The starting design is a 64-residue helical minibinder with no convincing place to sit on its target, a pentatricopeptide repeat-containing protein from Pentapetalae (possibly a single domain of it). Every structure and binding outcome here is computed, and none has been measured.

Target: MLTFGKKKLIGGVEKLFSDLIKEGLQPDTRAYTELIGAYLKVDRIDKAMETYELMKASGCIPDELTLTIMIRNLESAGRDELSAIIKNDCAQYLDYPNKFLNEVARKYVSS

Starting binder: MSAAQKKLIEFAKEILRPLVPGDDELFDEIVEEGKKMSDNEILSLIIRLFNAYVEKEEERKKSQ

Predicted complex (target, then binder):
Amino acid sequence: MLTFGKKKLIGGVEKLFSDLIKEGLQPDTRAYTELIGAYLKVDRIDKAMETYELMKASGCIPDELTLTIMIRNLESAGRDELSAIIKNDCAQYLDYPNKFLNEVARKYVSS
Amino acid sequence: MSAAQKKLIEFAKEILRPLVPGDDELFDEIVEEGKKMSDNEILSLIIRLFNAYVEKEEERKKSQ
């Protein structure tokens, strides 16, 4: 029941997002990252990945926030195969990808 | 009024208001904030409002 409510709400956001893009809005990194976070919040990992790919295809560069929420949420969900895709992208988008990945791993496993 | 501002009002009216009945001050504040925002800020606001209301909806259901 709660799952249906969340799916209806995210569906409304999806439609609005799509409509604004069709009207000429060019979403920036923040907007894409917020939508990715919304999909992760409702456990729609497939849509979060799709949105991440759309972000890249639209010419928006994922930043450290985007990469962090993707890696952490994908690994928390046991989707290490998808997290590896995001980690591989870090070399393309970040100046210091190994430093970033060490920091993401440190926060994830630190106690 | 930009196309994004019109969509913000439409989103608030069509999607948010039925989900949070009786919160007219929130609706008015969303509209006033949208008047000051760029198109991308409005898009981010809409998504953040979705996230906030998902959290509120889950809390409300637990209270029943």
């Amino acid at each position: 029941m709660l799952t249906f409510g969340k799916k209806k709400l995210i569906g409304g956001v999806e439609k609005l997002f799509s409509d604004l893009i069709k009207e000429g809005l060019q979403p920036d990194t923040r907007a894409y990252t917020e939508l990715i976070g919304a999909y992760l919040k409702v456990d729609r990992i497939d849509k979060a990945m799709e949105t991440y790919e759309l972000m890249k295809a639209s010419g928006c560069i994922p930043d450290e926030l985007t990469l962090t929420i993707m890696i952490r949420n994908l690994e928390s969900a046991g989707r290490d195969e998808l997290s590896a895709i995001i980690k591989n992208d870090c070399a393309q988008y970040l100046d210091y990808p190994n430093k970033f990945l060490n920091e993401v791993a440190r926060k994830y496993v630190s106690s | 009024m930009s196309a994004a501002q019109k969509k913000l009002i439409e989103f608030a009216k069509e999607i948010l208001r039925p989900l949070v009945p009786g919160d007219d001050e929130l609706f008015d504040e969303i509209v006033e904030e949208g008047k000051k925002m760029s198109d991308n800020e409005i898009l981010s606001l809409i998504i953040r409002l979705f996230n906030a209301y998902v959290e509120k909806e889950e809390e409300r259901k637990k209270s029943q």

Each variant mutates the working design, meaning the best binder so far, and is compared with it.

Would phenylalanine 50 to tyrosine, with glutamate 55 to tryptophan, mature affinity? No, predicted affinity stays flat. Both mutations enlarge side chains on the binder's third helix, but its placement remains uncertain.

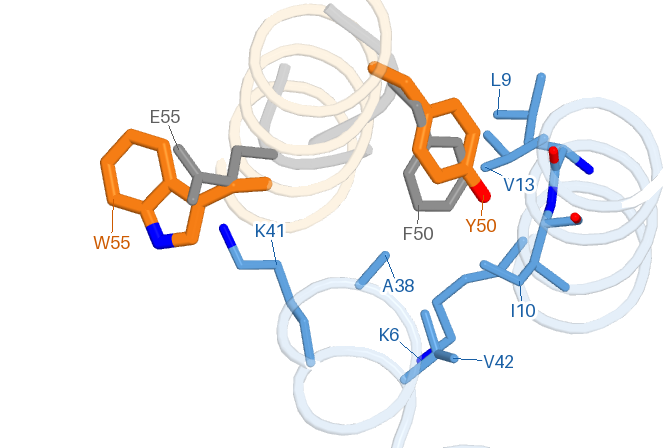
Phenylalanine 50 to tyrosine and glutamate 55 to tryptophan near target Leu9, Val13 and Lys41, with old side chains gray, new ones orange and target residues blue. Here and below, any dashes link polar atoms that lie close in one sampled model; the description keeps to bonds found in a majority of the models.

Do aspartate 39 to phenylalanine, serine 44 to tyrosine and asparagine 51 to phenylalanine weaken or strengthen the grip? Neither, the modelled grip is essentially unchanged. Aromatic rings offer surface to bury, yet adding them along the third helix yields no reliable pose.

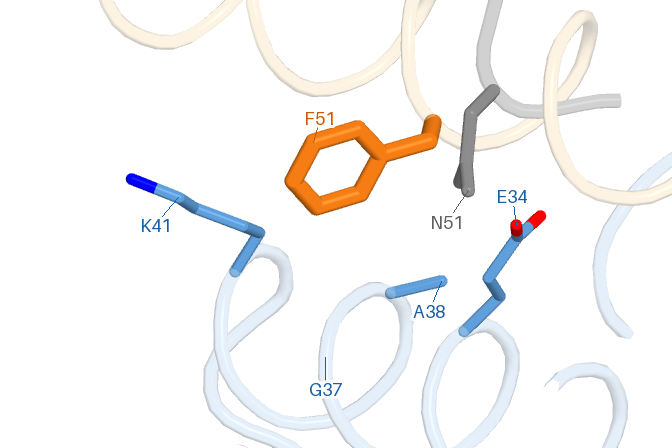
Asparagine 51 to phenylalanine, with target Glu34, Ala38 and Lys41.

Leucine 19 to valine plus phenylalanine 50 to tyrosine: good idea or bad? Neither, really, as predicted binding holds steady. A pose does emerge, with the binder's Tyr50 against target Leu9 and Val13, while the valine on the first helix makes no lasting contact.

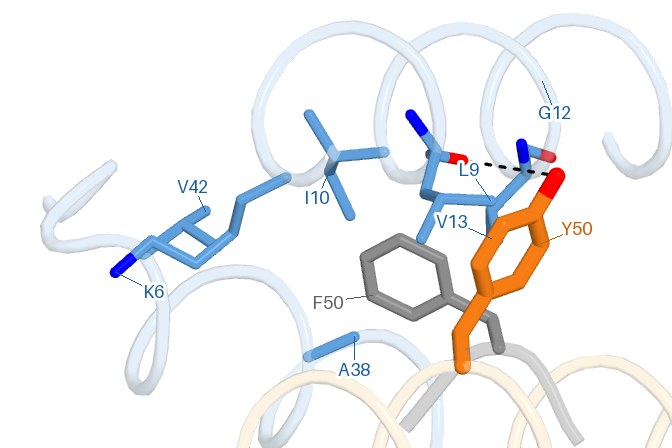
Phenylalanine 50 to tyrosine, with target Leu9, Ile10 and Val13.

Do asparagine 40 to glutamine and leucine 43 to threonine improve recognition? No, predicted recognition worsens. The third helix gives up a hydrophobic side chain for a small polar one, but without a dependable pose, contacts cannot explain the loss.

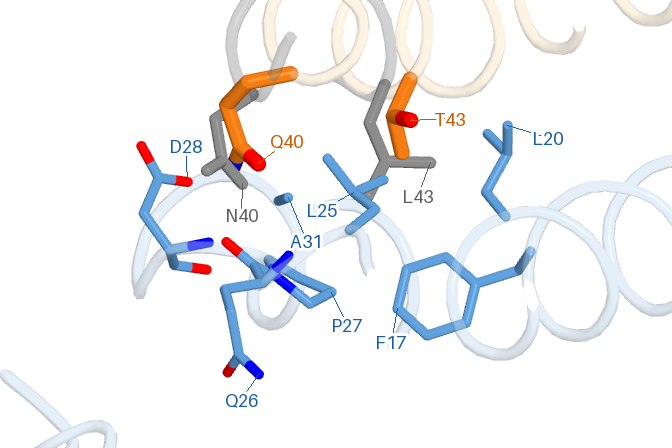
Asparagine 40 to glutamine and leucine 43 to threonine, with target Phe17, Leu20 and Pro27.

Would leucine 19 to arginine and isoleucine 46 to lysine count as affinity maturation? No, they erode computed affinity. Charges replace two hydrophobic side chains, which might disturb packing, though again there is no trustworthy pose to consult.

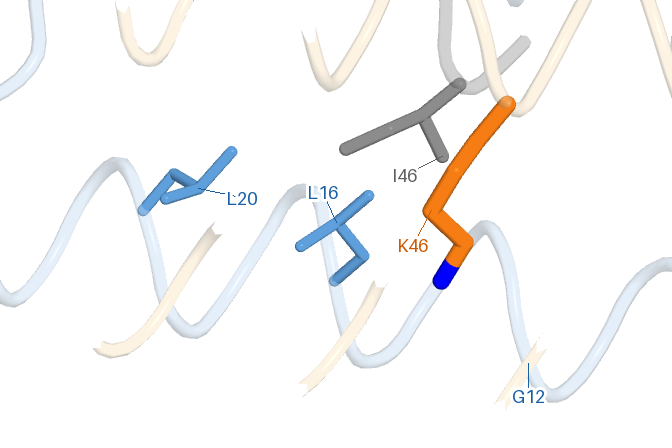
Isoleucine 46 to lysine, with target Gly12, Leu16 and Leu20.

What do alanine 3 to histidine, serine 44 to histidine and phenylalanine 50 to valine do to the grip? The predicted grip is about the same. The binder's His44 hydrogen-bonds to target Asp28 and the Ala31 backbone, Val50 meets target Leu9 and Val13, and the binder's His3 grazes target Glu23. These contacts bring no advantage, so the start remains the working design.

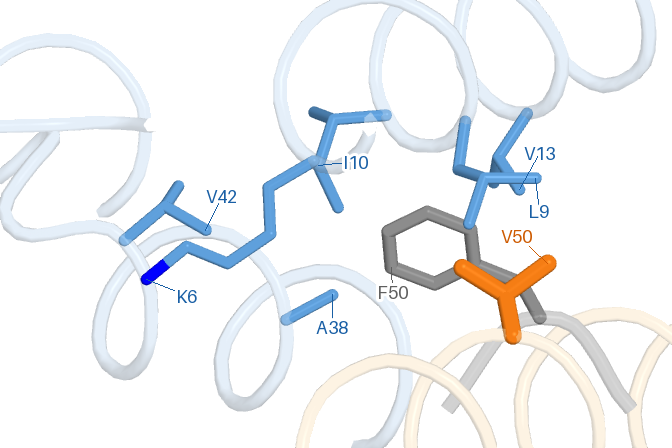
Phenylalanine 50 to valine, with target Leu9, Val13 and Ala38.

Are alanine 3 to lysine, leucine 19 to serine and asparagine 51 to isoleucine a good idea? Yes, predicted affinity rises, and this becomes the working design. The previously unplaced binder now has Lys3 in a salt bridge with target Glu23 and Ile51 against target Ala38, while the serine has no regular partner. A charge pair on one helix and a hydrophobic contact on another may together settle the pose.

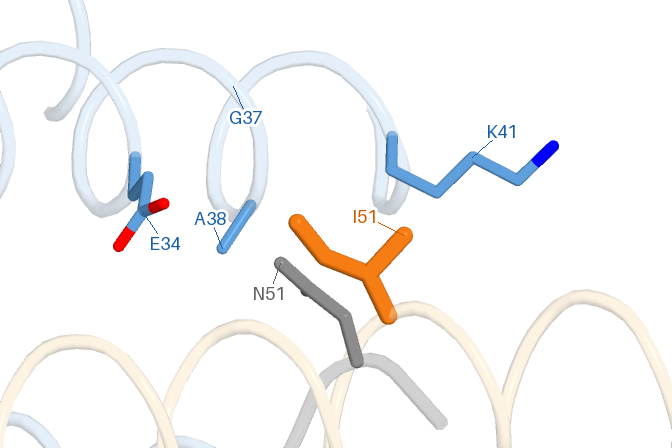
Asparagine 51 to isoleucine, with target Gly37, Ala38 and Lys41.

Do leucine 8 to methionine and proline 18 to arginine improve recognition? Yes, modelled recognition improves, and both are kept. Neither first-helix position had a stable contact before. Now the binder's Met8 reaches target Leu16 and Leu20, Arg18 lies on target Leu9, and the binder's Lys7 pairs with target Glu23. Long, flexible side chains seem to help this helix reach the target's leucines, and removing proline may also steady it.

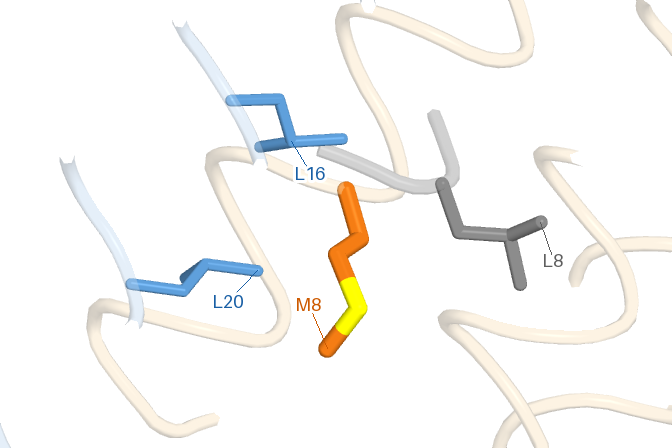
Leucine 8 to methionine, with target Leu16 and Leu20 and the old binder laid onto the new pose.

Would lysine 3 to leucine and lysine 61 to arginine mature affinity? No, computed affinity stays level, and neither is kept. Position 3 loses its contact with target Glu23, while previously idle position 61 just brushes target Thr3. Neither outlying contact appears decisive here.

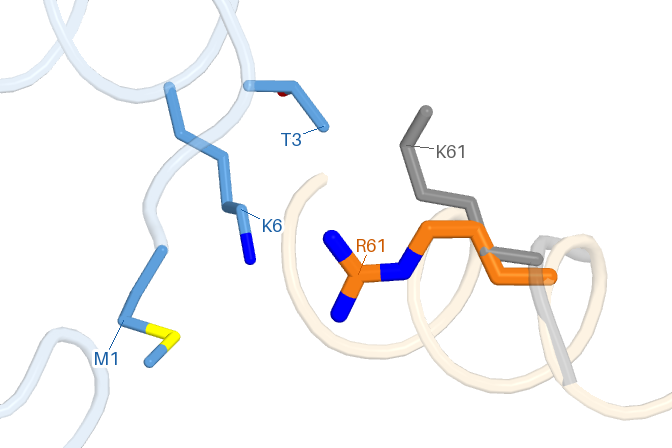
Lysine 61 to arginine, with target Met1, Thr3 and Lys6.

Do isoleucine 46 to methionine and glutamate 55 to leucine weaken or strengthen the grip? They are predicted to weaken it. Methionine rests on target Leu16 as isoleucine did, but leucine cannot keep glutamate's salt bridge to target Lys41 and hardly reaches it. That lost charge pair is a plausible cause, although packing also shifts elsewhere.

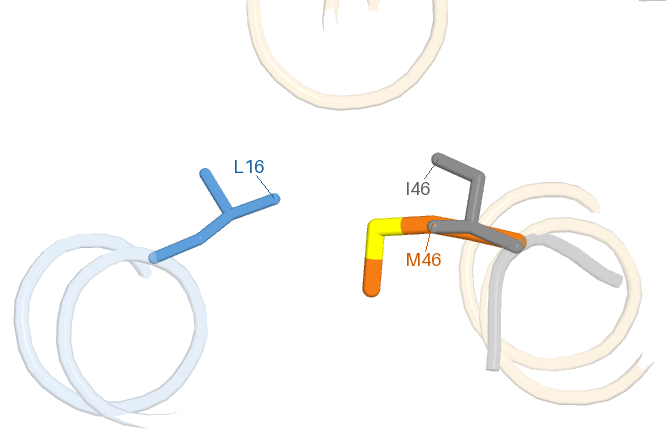
Isoleucine 46 to methionine, with target Leu16.

Lysine 7 to methionine, phenylalanine 11 to leucine and glutamine 64 to asparagine: good idea or bad? Bad for predicted binding, which drops. Position 7 trades its salt bridge with target Glu23 for packing on Leu16, Asp19 and Leu20. The smaller residue 11 keeps target Gly12, Val13 and Leu16 but loses Leu9, and position 64 stays uninvolved. The binder's Ile47 also leaves target Phe17, so no single cause stands out.

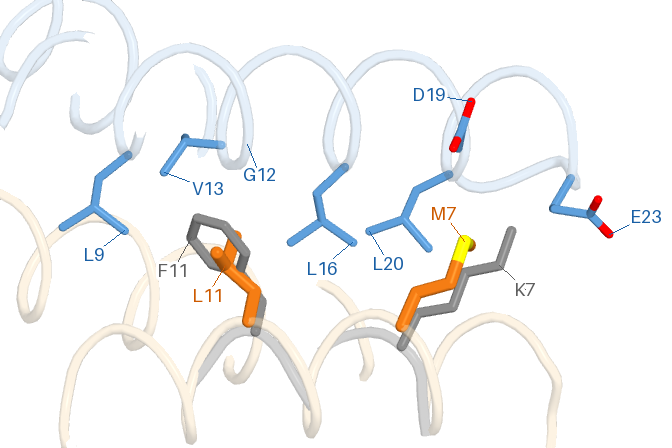
Phenylalanine 11 to leucine and lysine 7 to methionine, with target Val13, Leu16 and Glu23.

Do lysine 3 to aspartate, leucine 43 to phenylalanine and tyrosine 53 to threonine improve recognition? No, computed recognition declines. Aspartate loses target Glu23, whose charge it shares, and threonine gives up tyrosine's packing on target Gly5 and Leu9. Phenylalanine keeps leucine's contacts with target Phe17, Leu20 and Ala31 and spreads onto the Leu25–Pro27 loop, but the pose shifts. Its bulk may displace the binder.

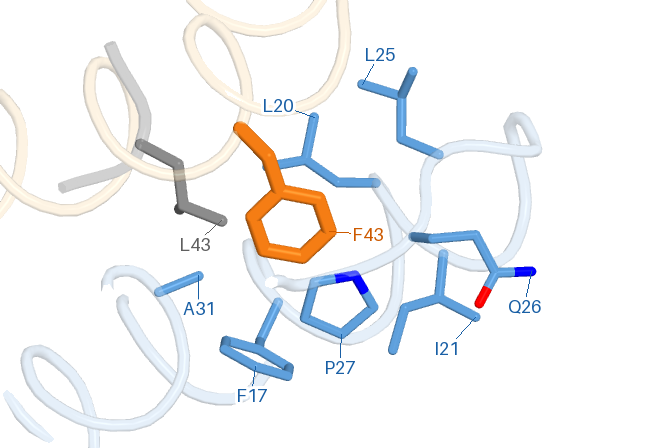
Leucine 43 to phenylalanine, with target Phe17, Leu20, Pro27 and Ala31.

Would aspartate 39 to serine, isoleucine 46 to asparagine and isoleucine 51 to histidine mature affinity? No, expected affinity falls. Serine settles on target Leu25, which aspartate only skimmed. Histidine keeps target Ala38 and adds Gly37, Lys41 and a hydrogen bond to the Glu34 backbone. Asparagine still touches target Leu16, but burying polar groups against hydrophobic surface may cost more than the new contacts repay.

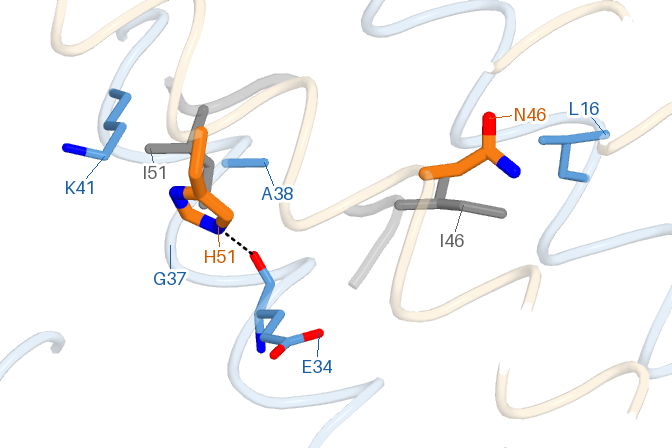
Isoleucine 51 to histidine and isoleucine 46 to asparagine, with target Leu16, Glu34 and Ala38.

Do aspartate 39 to lysine and lysine 61 to glutamate loosen or tighten the grip? They tighten the modelled grip, and both carry forward. Lysine's long chain lies on target Leu25, where aspartate made only glancing contact. Position 61, formerly out of touch, now brushes target Leu2 and Lys6, and an acid probably suits that lysine. Elsewhere, the binder's Glu14 gains a salt bridge to target Lys8 as its Lys7 loses one to target Glu23.

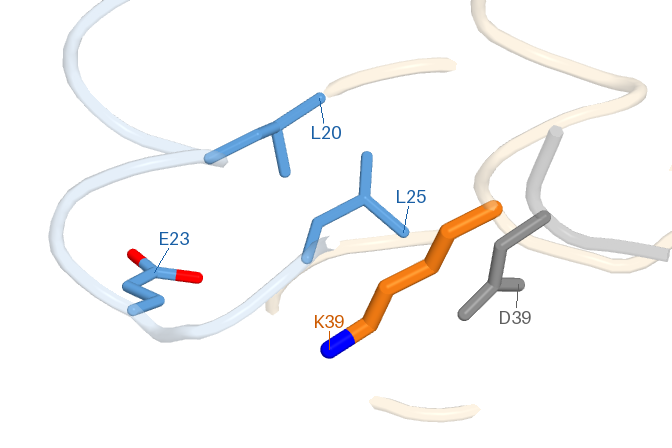
Aspartate 39 to lysine, with target Leu20, Glu23 and Leu25.

Are isoleucine 15 to leucine, isoleucine 47 to threonine and tyrosine 53 to phenylalanine a good idea? No, predicted binding drops sharply. The original residues sat on target Leu9, on Glu34 and Leu35, and on Gly5, Lys6 and Leu9, respectively. Now there is no reliable pose. Making position 47 smaller and polar is a natural suspect, but the other mutations may share the blame.

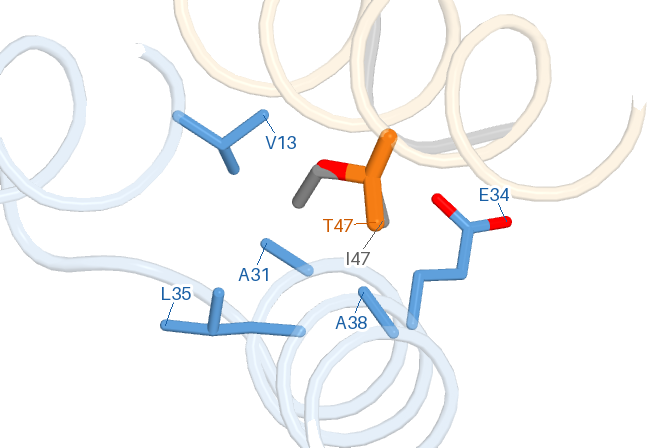
Isoleucine 47 to threonine, with target Glu34, Leu35 and Ala38.

Do phenylalanine 11 to leucine, lysine 39 to aspartate and glutamate 58 to aspartate improve recognition? Yes, predicted recognition improves, giving a new working design. Leucine keeps target Gly12 and Val13 and exchanges Leu9 for Leu16. The shorter acid at 58 switches its salt bridge from target Lys41 to Lys6, and position 39 reverts to skimming target Leu25. Leucine at 11 also appeared in a losing variant, so its value probably depends on the accompanying changes.

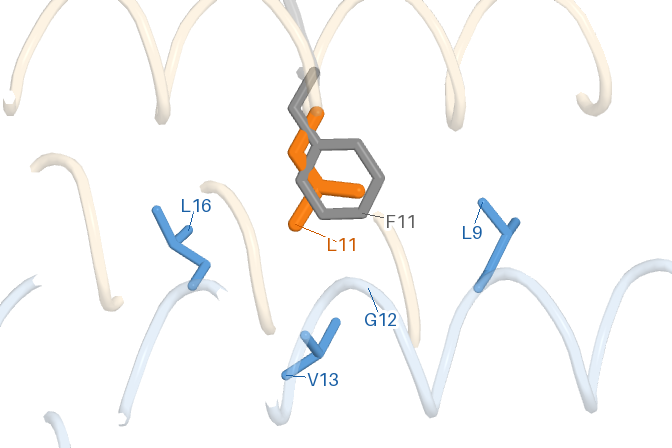
Phenylalanine 11 to leucine, with target Gly12, Val13 and Leu16.

Would lysine 7 to arginine, phenylalanine 50 to tyrosine and glutamate 57 to proline mature affinity? No, they erode computed affinity severely. Arginine preserves the salt bridges to target Asp19 and Glu23. Tyrosine keeps phenylalanine's hydrophobic contacts and adds a hydrogen bond to the target's Lys6 backbone, while proline loses a faint touch on that lysine. Those changes hardly explain the fall, though the binder's Glu14 also loses target Lys8 and Leu9. Since tyrosine appeared earlier in neutral variants, proline disrupting the third helix is a reasonable guess.

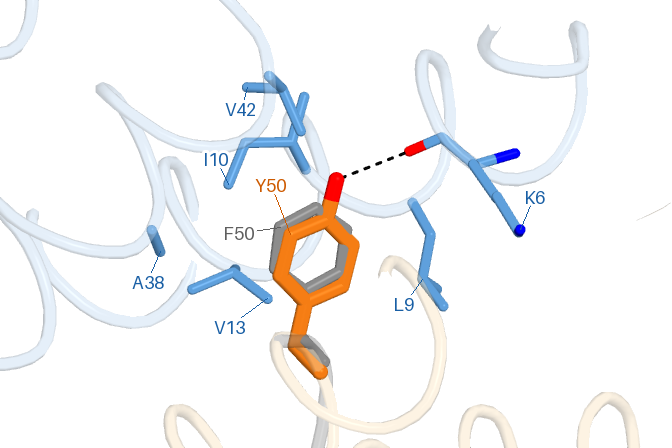
Phenylalanine 50 to tyrosine, with target Lys6, Leu9, Val13 and Val42.

Do lysine 7 to methionine, isoleucine 46 to valine and arginine 60 to lysine weaken or strengthen the grip? They strengthen the predicted grip, and all are kept. Methionine gives up salt bridges to target Asp19 and Glu23 to lie across Leu16, Asp19 and Leu20, while the binder's Lys3 picks up target Glu23. Valine draws back from target Leu16, and position 60 stays out of contact. Methionine at 7 was part of an earlier loss, so perhaps it benefits from the room valine leaves or from Lys3 taking over the charge pair.

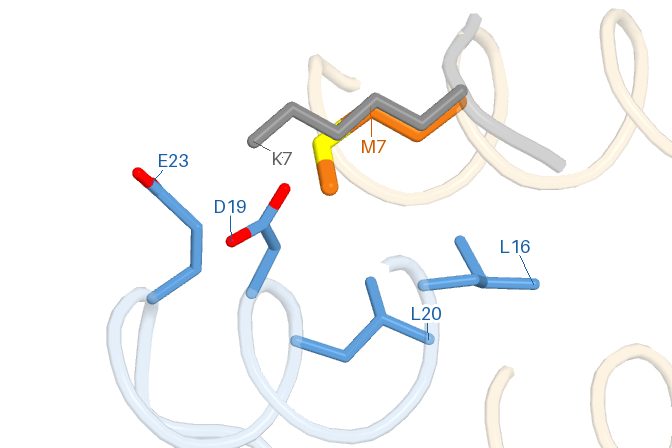
Lysine 7 to methionine, with target Leu16, Asp19, Leu20 and Glu23.

This last variant is the best overall, predicted to bind far better than the start and with a confidently modelled interface.

Final binder: MSKAQKMMIELAKEILRRSVPGDDELFDEIVEEGKKMSDNEILSLVIRLFIAYVEKEDEKEKSQ

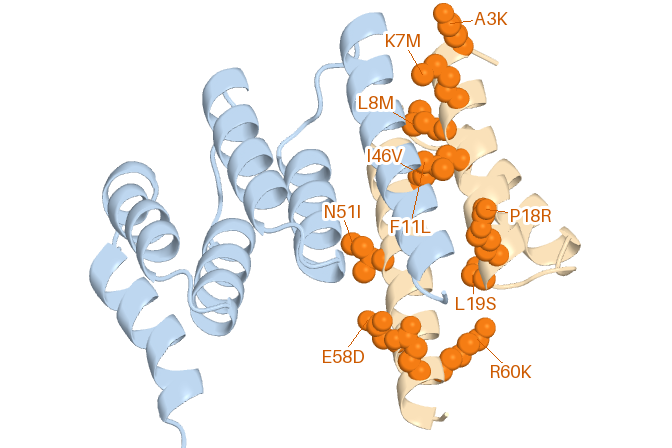
The final complex, with the target pale blue, the binder pale orange and side chains that differ from the start as orange spheres.

What does this target want? The predictions favor two helices laying hydrophobic side chains across its helical face. On the binder's first helix, Met7, Met8 and Leu11 cover the target's stretch from Gly12 to Leu20, while positions 14, 15 and 18 gather around target Leu9. On the third, the binder's Leu43 and Ile47 meet target Phe17, and its Phe50 spans target Leu9, Ile10, Val13, Ala38 and Val42. The binder's Ile51, Tyr53 and Val54 extend that packing, and its Asn40 hydrogen-bonds to the backbone of target Gln26 and Asp28.

Around this core, the models favor complementary charges: binder Lys3 for target Glu23, binder Arg48 for target Glu34, binder Glu55 for target Lys41, and binder Asp58 and Glu61 for target Lys6. They tend to disfavor polar replacements at binder positions 43, 46, 47, 51 and 53, extra bulk at 43, loss of the acid at 55, and proline in the third helix. Because the mutations all came in groups, these are inferred preferences for combinations, with no single change tested alone.